Mutating a nanobody against a carboxymuconolactone decarboxylase-like protein

The target, a bacterial carboxymuconolactone decarboxylase-like domain-containing protein: MTNQLTPLPEPWPKDIARLLANYPSSDGYILSLFRTFANSKRFLQKAVPNLLDRDSPLPLRMREIVILRVTANLRCAYEWGVHVAIFANAAKFTPEQIAATTRPAIDETLWAPVEARLIRSIDEICQSAALSPSARAAFEADWRVDQQLEILALCGAYHTVSFVANMAGLPPEDFVAPDIRALAPVRT

The starting nanobody: QVQLVESGGGLVQAGDSLRLACAASGIEYIILTMGWFRQAPGKEREYIARISFLRNKTYYADSVKGRYTISRDNAKNTAYLQMNSLKPEDTANYYCAAEISDGFFPDPEVKRYWGQGTQVTVSS

Computed backbone of the complex, before any changes:
Amino acid sequence: MTNQLTPLPEPWPKDIARLLANYPSSDGYILSLFRTFANSKRFLQKAVPNLLDRDSPLPLRMREIVILRVTANLRCAYEWGVHVAIFANAAKFTPEQIAATTRPAIDETLWAPVEARLIRSIDEICQSAALSPSARAAFEADWRVDQQLEILALCGAYHTVSFVANMAGLPPEDFVAPDIRALAPVRT
Amino acid sequence: QVQLVESGGGLVQAGDSLRLACAASGIEYIILTMGWFRQAPGKEREYIARISFLRNKTYYADSVKGRYTISRDNAKNTAYLQMNSLKPEDTANYYCAAEISDGFFPDPEVKRYWGQGTQVTVSS
């Protein structure tokens, strides 16, 4: 028996199948990320909070900036691609903005000032687990405390997601178009 | 506020082709499936084709298999129905339908949304 982390193949145990039934599906298909979580009932239930619901204190665009930047910084082509494919249009990203999330340097001409500051804050949080004094001052001026917690929670959750997707070597989902795959962050 | 906008219907002659499109707007979450129903006068509504937005999987009713092809463009939230070798029996009002989740993680309220319908008339 191999201990390789891969999407859990069907048929699923009944208790796992019940939990997976709470995930989006199409004709029984559930995304490979969630089937990978399903290797552990405890992980599937508890390890990654649902931060994509309607009650988020962040606007959709800001939430997706955080997620795309975190997953790009971690070279997680799988999750970055999923979020581009599903949410980039709703978040109103331009093609140039999508590509820019994968580059180390922030092109401030592509973003509103608050968005550029958010991207810089995400980079510091991901790299140092904290903010420099000037970045912290801007962060506290830009975001209410509930939004600050949400940004931090997204950073944490999408580290965990990226670790799982990368360690499982998940290929892109079928719905992630080739032009999106070509832009995806690659590990070097 | 989700809306489905259909286009591409019309009057054609037997043997012709038409291409229907259904574009979804107001999507904050994920489209799971899109497809078409049709209803001819005096007949029951028929689910004729659907496509998964999550994987490369399609389904066709026997009445249209081999003649109709469904496809999708996830970036545009749009499904297309290519209808070839049309017959007078294909005359119907064609309705787009979409299954849309209002959550991505375990928040599985899924609703079906309908377009207004587009008429396809095939003359002999």

The site combined a loop stretch of the target around Pro24 to Leu31, another around Val48 to Arg54, hydrophobic helix residues including Phe34, Ile86 and Phe87, and the loop residues Asp174 and Phe175. All three nanobody CDRs touched it. Numbering is sequential along each chain, not by an antibody scheme, and mutations always refer to the binder. No experiment stands behind these structures or outcomes; all were computed.

Round 1. Tyr29→Phe/Phe53→Ser rendered the binder far less potent in the prediction. In CDR1, Tyr29 had rested against target Asp53 and Arg54, hydrogen bonding to the latter's backbone. In CDR2, Phe53 had only grazed target Ser26 and Phe175. The variant could not be placed reliably on the target, so neither mutation could be singled out.

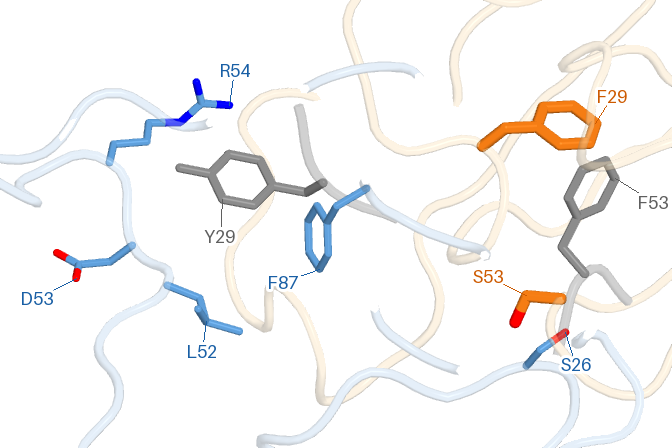
Tyr29→Phe/Phe53→Ser laid onto the earlier pose near target Ser26, Asp53 and Arg54, with old side chains gray, new ones orange and target residues blue. These views use one predicted model apiece and draw its polar contacts as dashes; the text follows the consensus of the predictions, so the two can differ.

Round 2. Phe53→Gln/Leu54→Thr came next, and the predicted verdict was a large loss. Again no dependable binding pose emerged. Binder Leu54 had nestled among target Ser25, Ser26, Tyr29, Leu31 and Phe175, which a smaller, polar threonine would probably cover poorly. Both rounds had also made position 53 polar, so Phe53 may have supported its own loop.

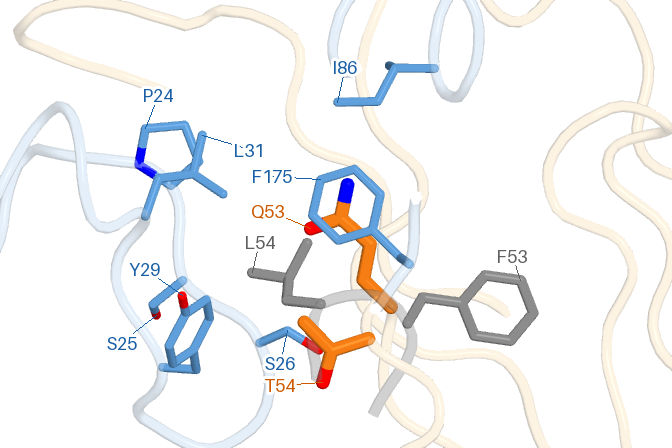
Phe53→Gln/Leu54→Thr with target Ser26, Tyr29, Leu31 and Phe175.

Round 3. According to the prediction, the Arg50→Leu/Phe105→Asn variant bound worse than the running best. Binder Arg50 in CDR2 had formed a salt bridge with target Asp27, whereas leucine found no lasting partner. In CDR3, Asn105 gave up the ring's packing on target Phe34, Val48 and Asn50. Binder Arg55 and Tyr59 took up Asp27, apparently without making up the difference.

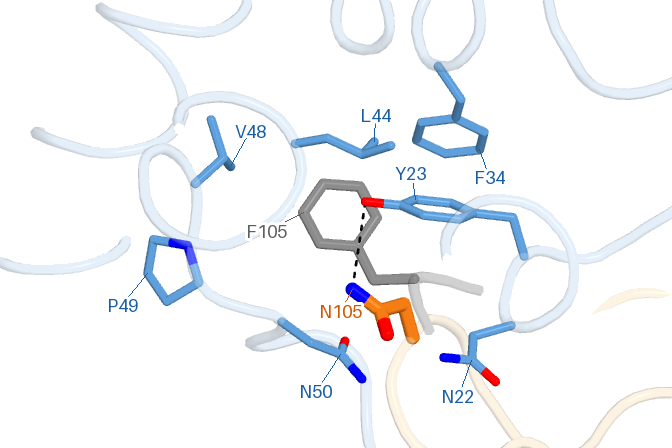
Phe105→Asn with target Phe34, Val48 and Asn50.

Round 4. Ile30→Trp/Phe53→Tyr lowered the predicted potency. In CDR1, Ile30 had touched target Ile86, and tryptophan also reached Pro24 and Leu31. However, binder Leu32 lost its packing on target Pro24 and Ser25, and binder Thr33 its hydrogen bond to Ser26. Tyr53 stayed marginal. The bulky indole may have displaced its neighbors.

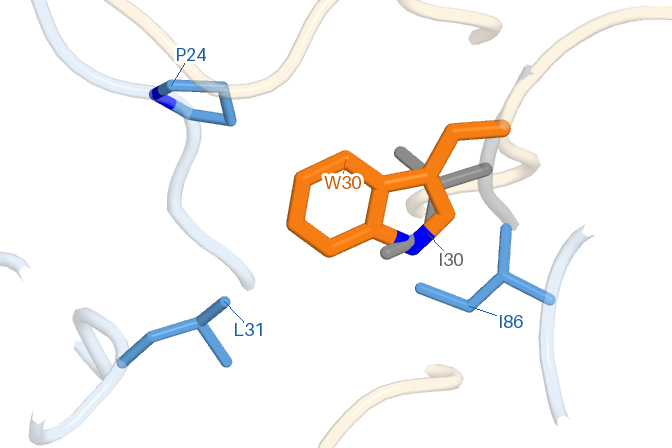
Ile30→Trp with target Pro24, Leu31 and Ile86.

Round 5. For Phe53→Val/Pro108→Phe, the computed verdict was a loss. Phe108 extended the proline's CDR3 contact with target Asn22 to Tyr23 and Pro24, while Val53 remained peripheral. Hydrogen bonds from binder Thr33 and Ser52 to target Ser26 disappeared, although the Leu54 backbone gained one. These exchanges offered no clear explanation, and the starting design remained the running best.

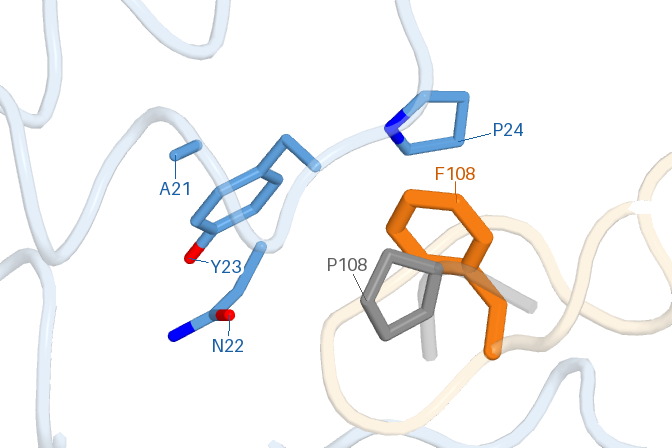
Pro108→Phe with target Asn22, Tyr23 and Pro24.

Round 6. The Lys57→Ser/Phe105→Gly variant was predicted to bind better than the running best. Lys57 in CDR2 had made no stable contact, but serine hydrogen bonded to target Asp27, a good partner for a hydroxyl. Gly105 abandoned the ring's packing on target Phe34, Val48 and Asn50 and merely brushed the surface. The new bond, a more adaptable CDR3, or both could have helped. Both mutations were carried forward.

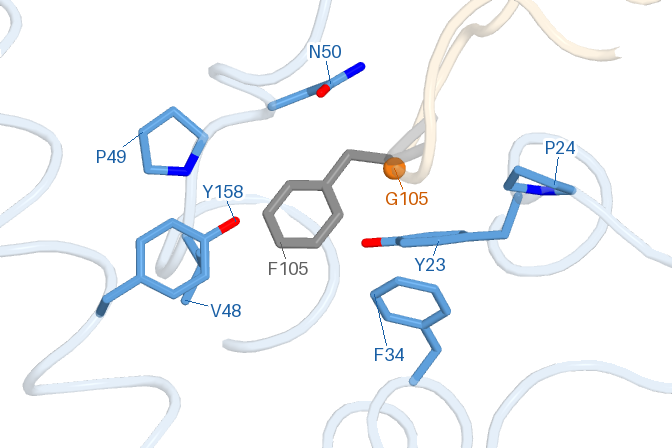
Phe105→Gly with target Phe34, Val48 and Asn50.

Round 7. Ile30→Val/Leu54→Trp made the binder more potent in the model. Val30 preserved the isoleucine's contacts with target Ile86 and Phe87. Leu54 had by then packed only on target Ser26 and Phe175; tryptophan added Pro24, Ser25, Tyr29 and Leu31, suggesting that its broad ring suited this patch. New backbone hydrogen bonds joined binder residues 53 and 54 to target Ser26, and Phe104 to target Leu52. This became the running best.

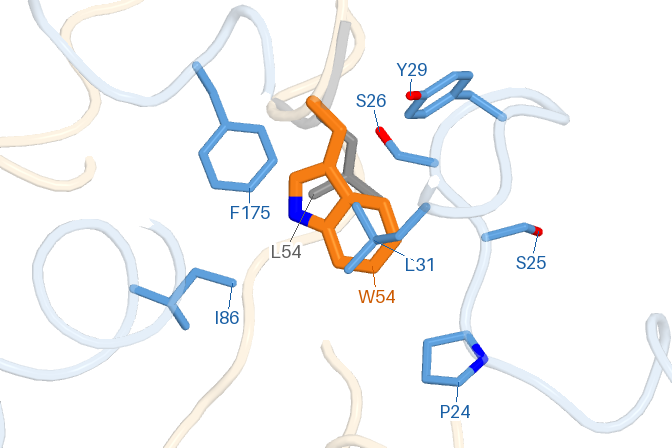
Leu54→Trp with target Pro24, Ser26, Tyr29, Leu31 and Phe175.

Round 8. Trp54→Leu/Gly105→Phe restored two starting residues, and the predicted verdict was a loss. Leucine retreated to target Ser26 and Phe175. Phe105 packed widely, on target Phe34, Phe37, Val48, Asn50 and Leu52, yet the backbone bonds gained in round 7 vanished. Val30 and Ser57 were still present, so at least one of Trp54 and Gly105 evidently mattered.

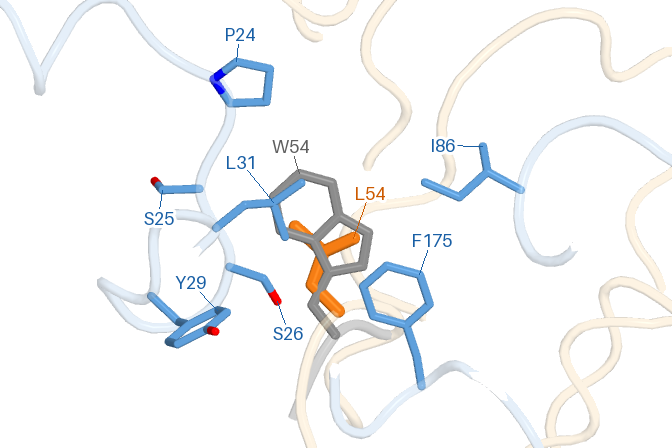
Trp54→Leu with target Ser26, Tyr29, Leu31 and Phe175.

Round 9. According to the prediction, Trp54→Tyr/Gly103→Tyr bound far worse than the running best. Tyr54 covered much of the tryptophan's patch but missed target Pro24 and Ser25 and lost the backbone bond to Ser26. Tyr103 pressed on target Asn50, Leu52 and Asp53, where glycine had made only glancing contact. Binder Phe104 and Pro106 lost their backbone bonds, suggesting that the added ring disturbed CDR3.

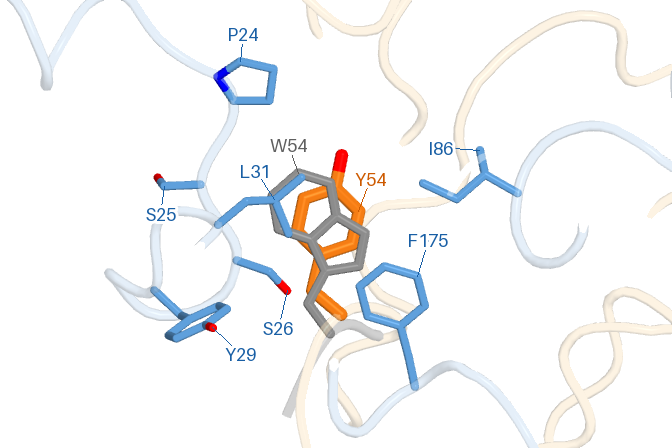
Trp54→Tyr with target Pro24, Ser25, Tyr29 and Phe175.

Round 10. Leu32→Lys/Ser57→Arg sharply reduced the predicted potency. Lys32 in CDR1 kept the leucine's contacts with target Ser25 and Ser26 and added a hydrogen bond to the Ser25 backbone. Arg57 bonded to the backbone of target Asp27, forming no salt bridge despite their opposite charges. Binder Phe53, Phe104 and Pro106 lost backbone bonds, so the long, charged side chains may have unsettled the wider fit.

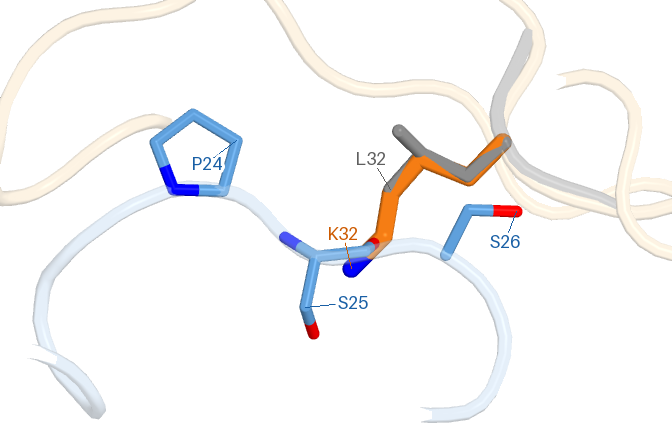
Leu32→Lys with target Pro24, Ser25 and Ser26.

Round 11. For Asp102→Glu/Pro106→Lys, both in CDR3, the computed verdict was neutral. Glu102 formed a salt bridge with target Arg54, which aspartate had simply lain against. Lys106 traded the proline's packing on target Val48 and Asn50 for a hydrogen bond to the Gln45 backbone, and binder Phe104 lost its backbone bond. Gains and losses perhaps cancelled, and neither mutation was kept.

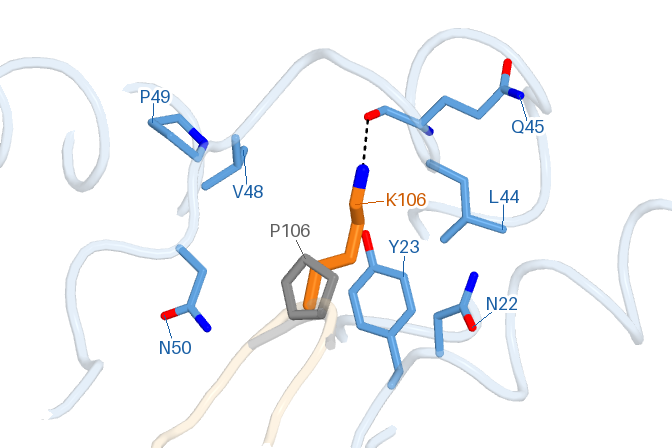
Pro106→Lys with target Tyr23, Gln45, Val48 and Asn50.

Round 12. The Phe104→Leu/Pro108→Gly variant was expected to bind better than the running best. Leu104 stayed on target Leu31, Leu52, Ile86 and Phe87, losing Val82 and the backbone bond to Leu52. This hydrophobic patch apparently did not require a ring. Gly108 left target Pro24, which binder Leu32 then picked up. The contacts alone did not explain the gain, though CDR3 may have settled more easily. Both mutations were retained.

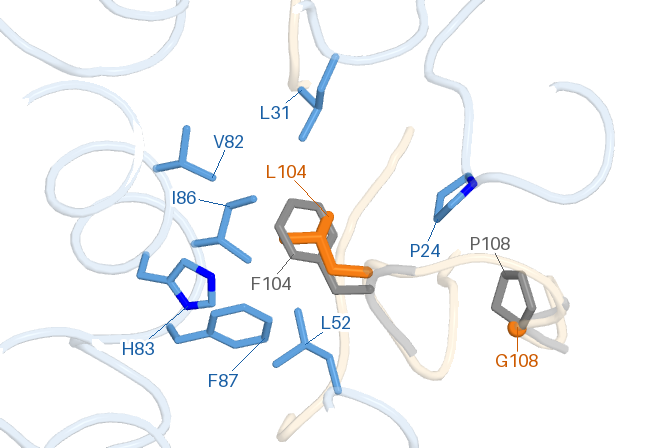
Phe104→Leu/Pro108→Gly with target Pro24, Leu31, Leu52, Ile86 and Phe87.

Round 13. Glu28→Leu/Gly105→Tyr left the binder less potent in the prediction. Leu28 in CDR1 kept the glutamate's contact with target Leu60 and added Arg54. Tyr105 replaced glycine's light touch with packing on target Phe34, Val48, Asn50 and Leu52. Meanwhile, binder Leu104 left target Ile86, Pro106 stopped packing on Asn50, and Asp107 lost its backbone bond to Asn22. Filling position 105 seemed to cost its neighbors.

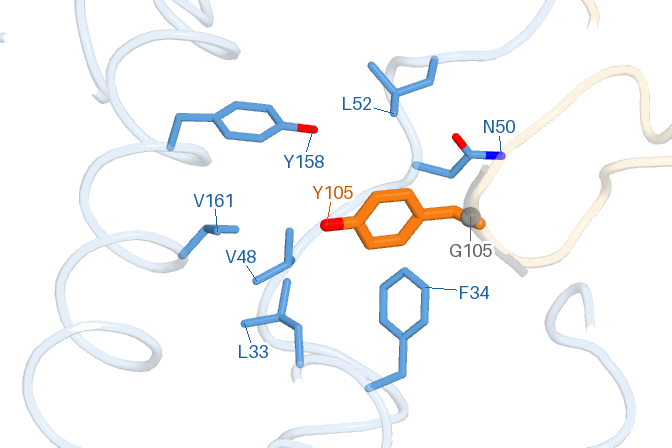
Gly105→Tyr with target Phe34, Val48, Asn50 and Leu52.

Round 14. For Tyr29→Gly/Lys111→Glu, the predicted verdict was a gain. Binder Tyr29 by then only skimmed target Arg54, so little contact was sacrificed; glycine lightly met target Phe87. In CDR3, Lys111 had lacked a steady partner, while glutamate just reached target Arg54, plausibly a better charge match. Binder Asp102 gained a backbone bond to target Asn50, though it neared the like-charged Asp53, and Leu104 lost some packing. The pair was carried forward.

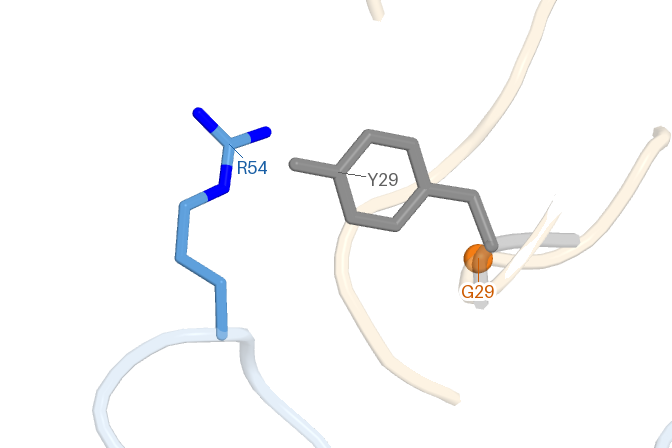
Tyr29→Gly with target Arg54.

Round 15. According to the prediction, Gly105→Phe/Asp107→Asn bound worse than the running best. Asn107 preserved the aspartate's backbone bond to target Asn22. Phe105 spread over target Phe34, Phe37, Val48, Pro49, Asn50 and Leu52, but binder Leu104 lost Phe34, and Pro106 lost both its packing and its backbone bond at Asn50. The ring again appeared to compete with its neighbors, although the charge removed at 107 could also have mattered.

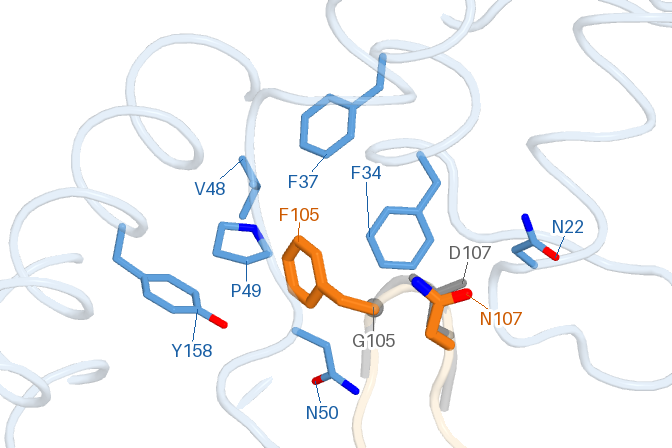
Gly105→Phe/Asp107→Asn with target Asn22, Phe34, Phe37, Val48 and Asn50.

The overall best came from round 14. It carried Tyr29→Gly/Ile30→Val/Leu54→Trp/Lys57→Ser/Phe104→Leu/Phe105→Gly/Pro108→Gly/Lys111→Glu and was predicted to bind far better than the start, with a confidently modelled interface.

Its sequence: QVQLVESGGGLVQAGDSLRLACAASGIEGVILTMGWFRQAPGKEREYIARISFWRNSTYYADSVKGRYTISRDNAKNTAYLQMNSLKPEDTANYYCAAEISDGLGPDGEVERYWGQGTQVTVSS

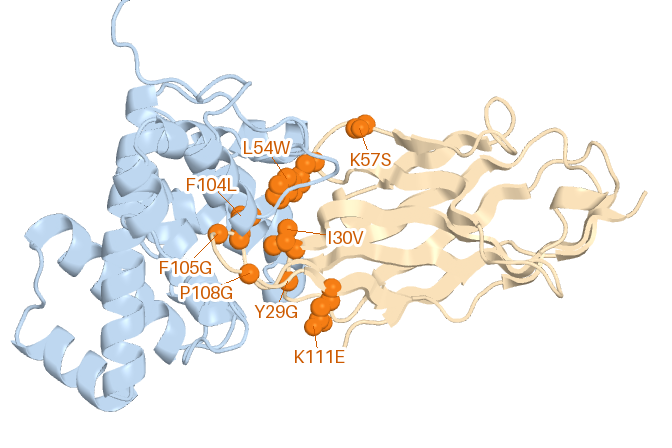
The whole final complex, with the target pale blue, the binder pale orange and side chains that differ from the start as orange spheres.

Mutations always came in pairs, so preferences at single positions remained inferences. The predictions favored a broad aromatic, tryptophan, at binder position 54, spanning target Pro24 to Ser26, Tyr29, Leu31 and Phe175. They favored modest hydrophobic side chains elsewhere: Val30 on target Ile86 and Phe87, Leu32 on Pro24 to Ser26, and Leu104 on Leu31, Phe34 and Phe87. Binder Arg50 and Ser57 served target Asp27, Ser52 bonded to Ser26, Arg55 paired with Asp174, and acidic residues at 102 and 111 suited target Arg54. Glycine was favored at binder 29, 105 and 108, with Pro106 and Asp107 making backbone bonds to target Asn50 and Asn22.

The changes to avoid, on these predictions, were replacing binder Phe53, placing large rings at 30, 103, 105 or 108, and putting long positive side chains at 32 and 57. Extra packing by one side chain repeatedly accompanied weaker predicted binding when hydrogen bonds around it were lost.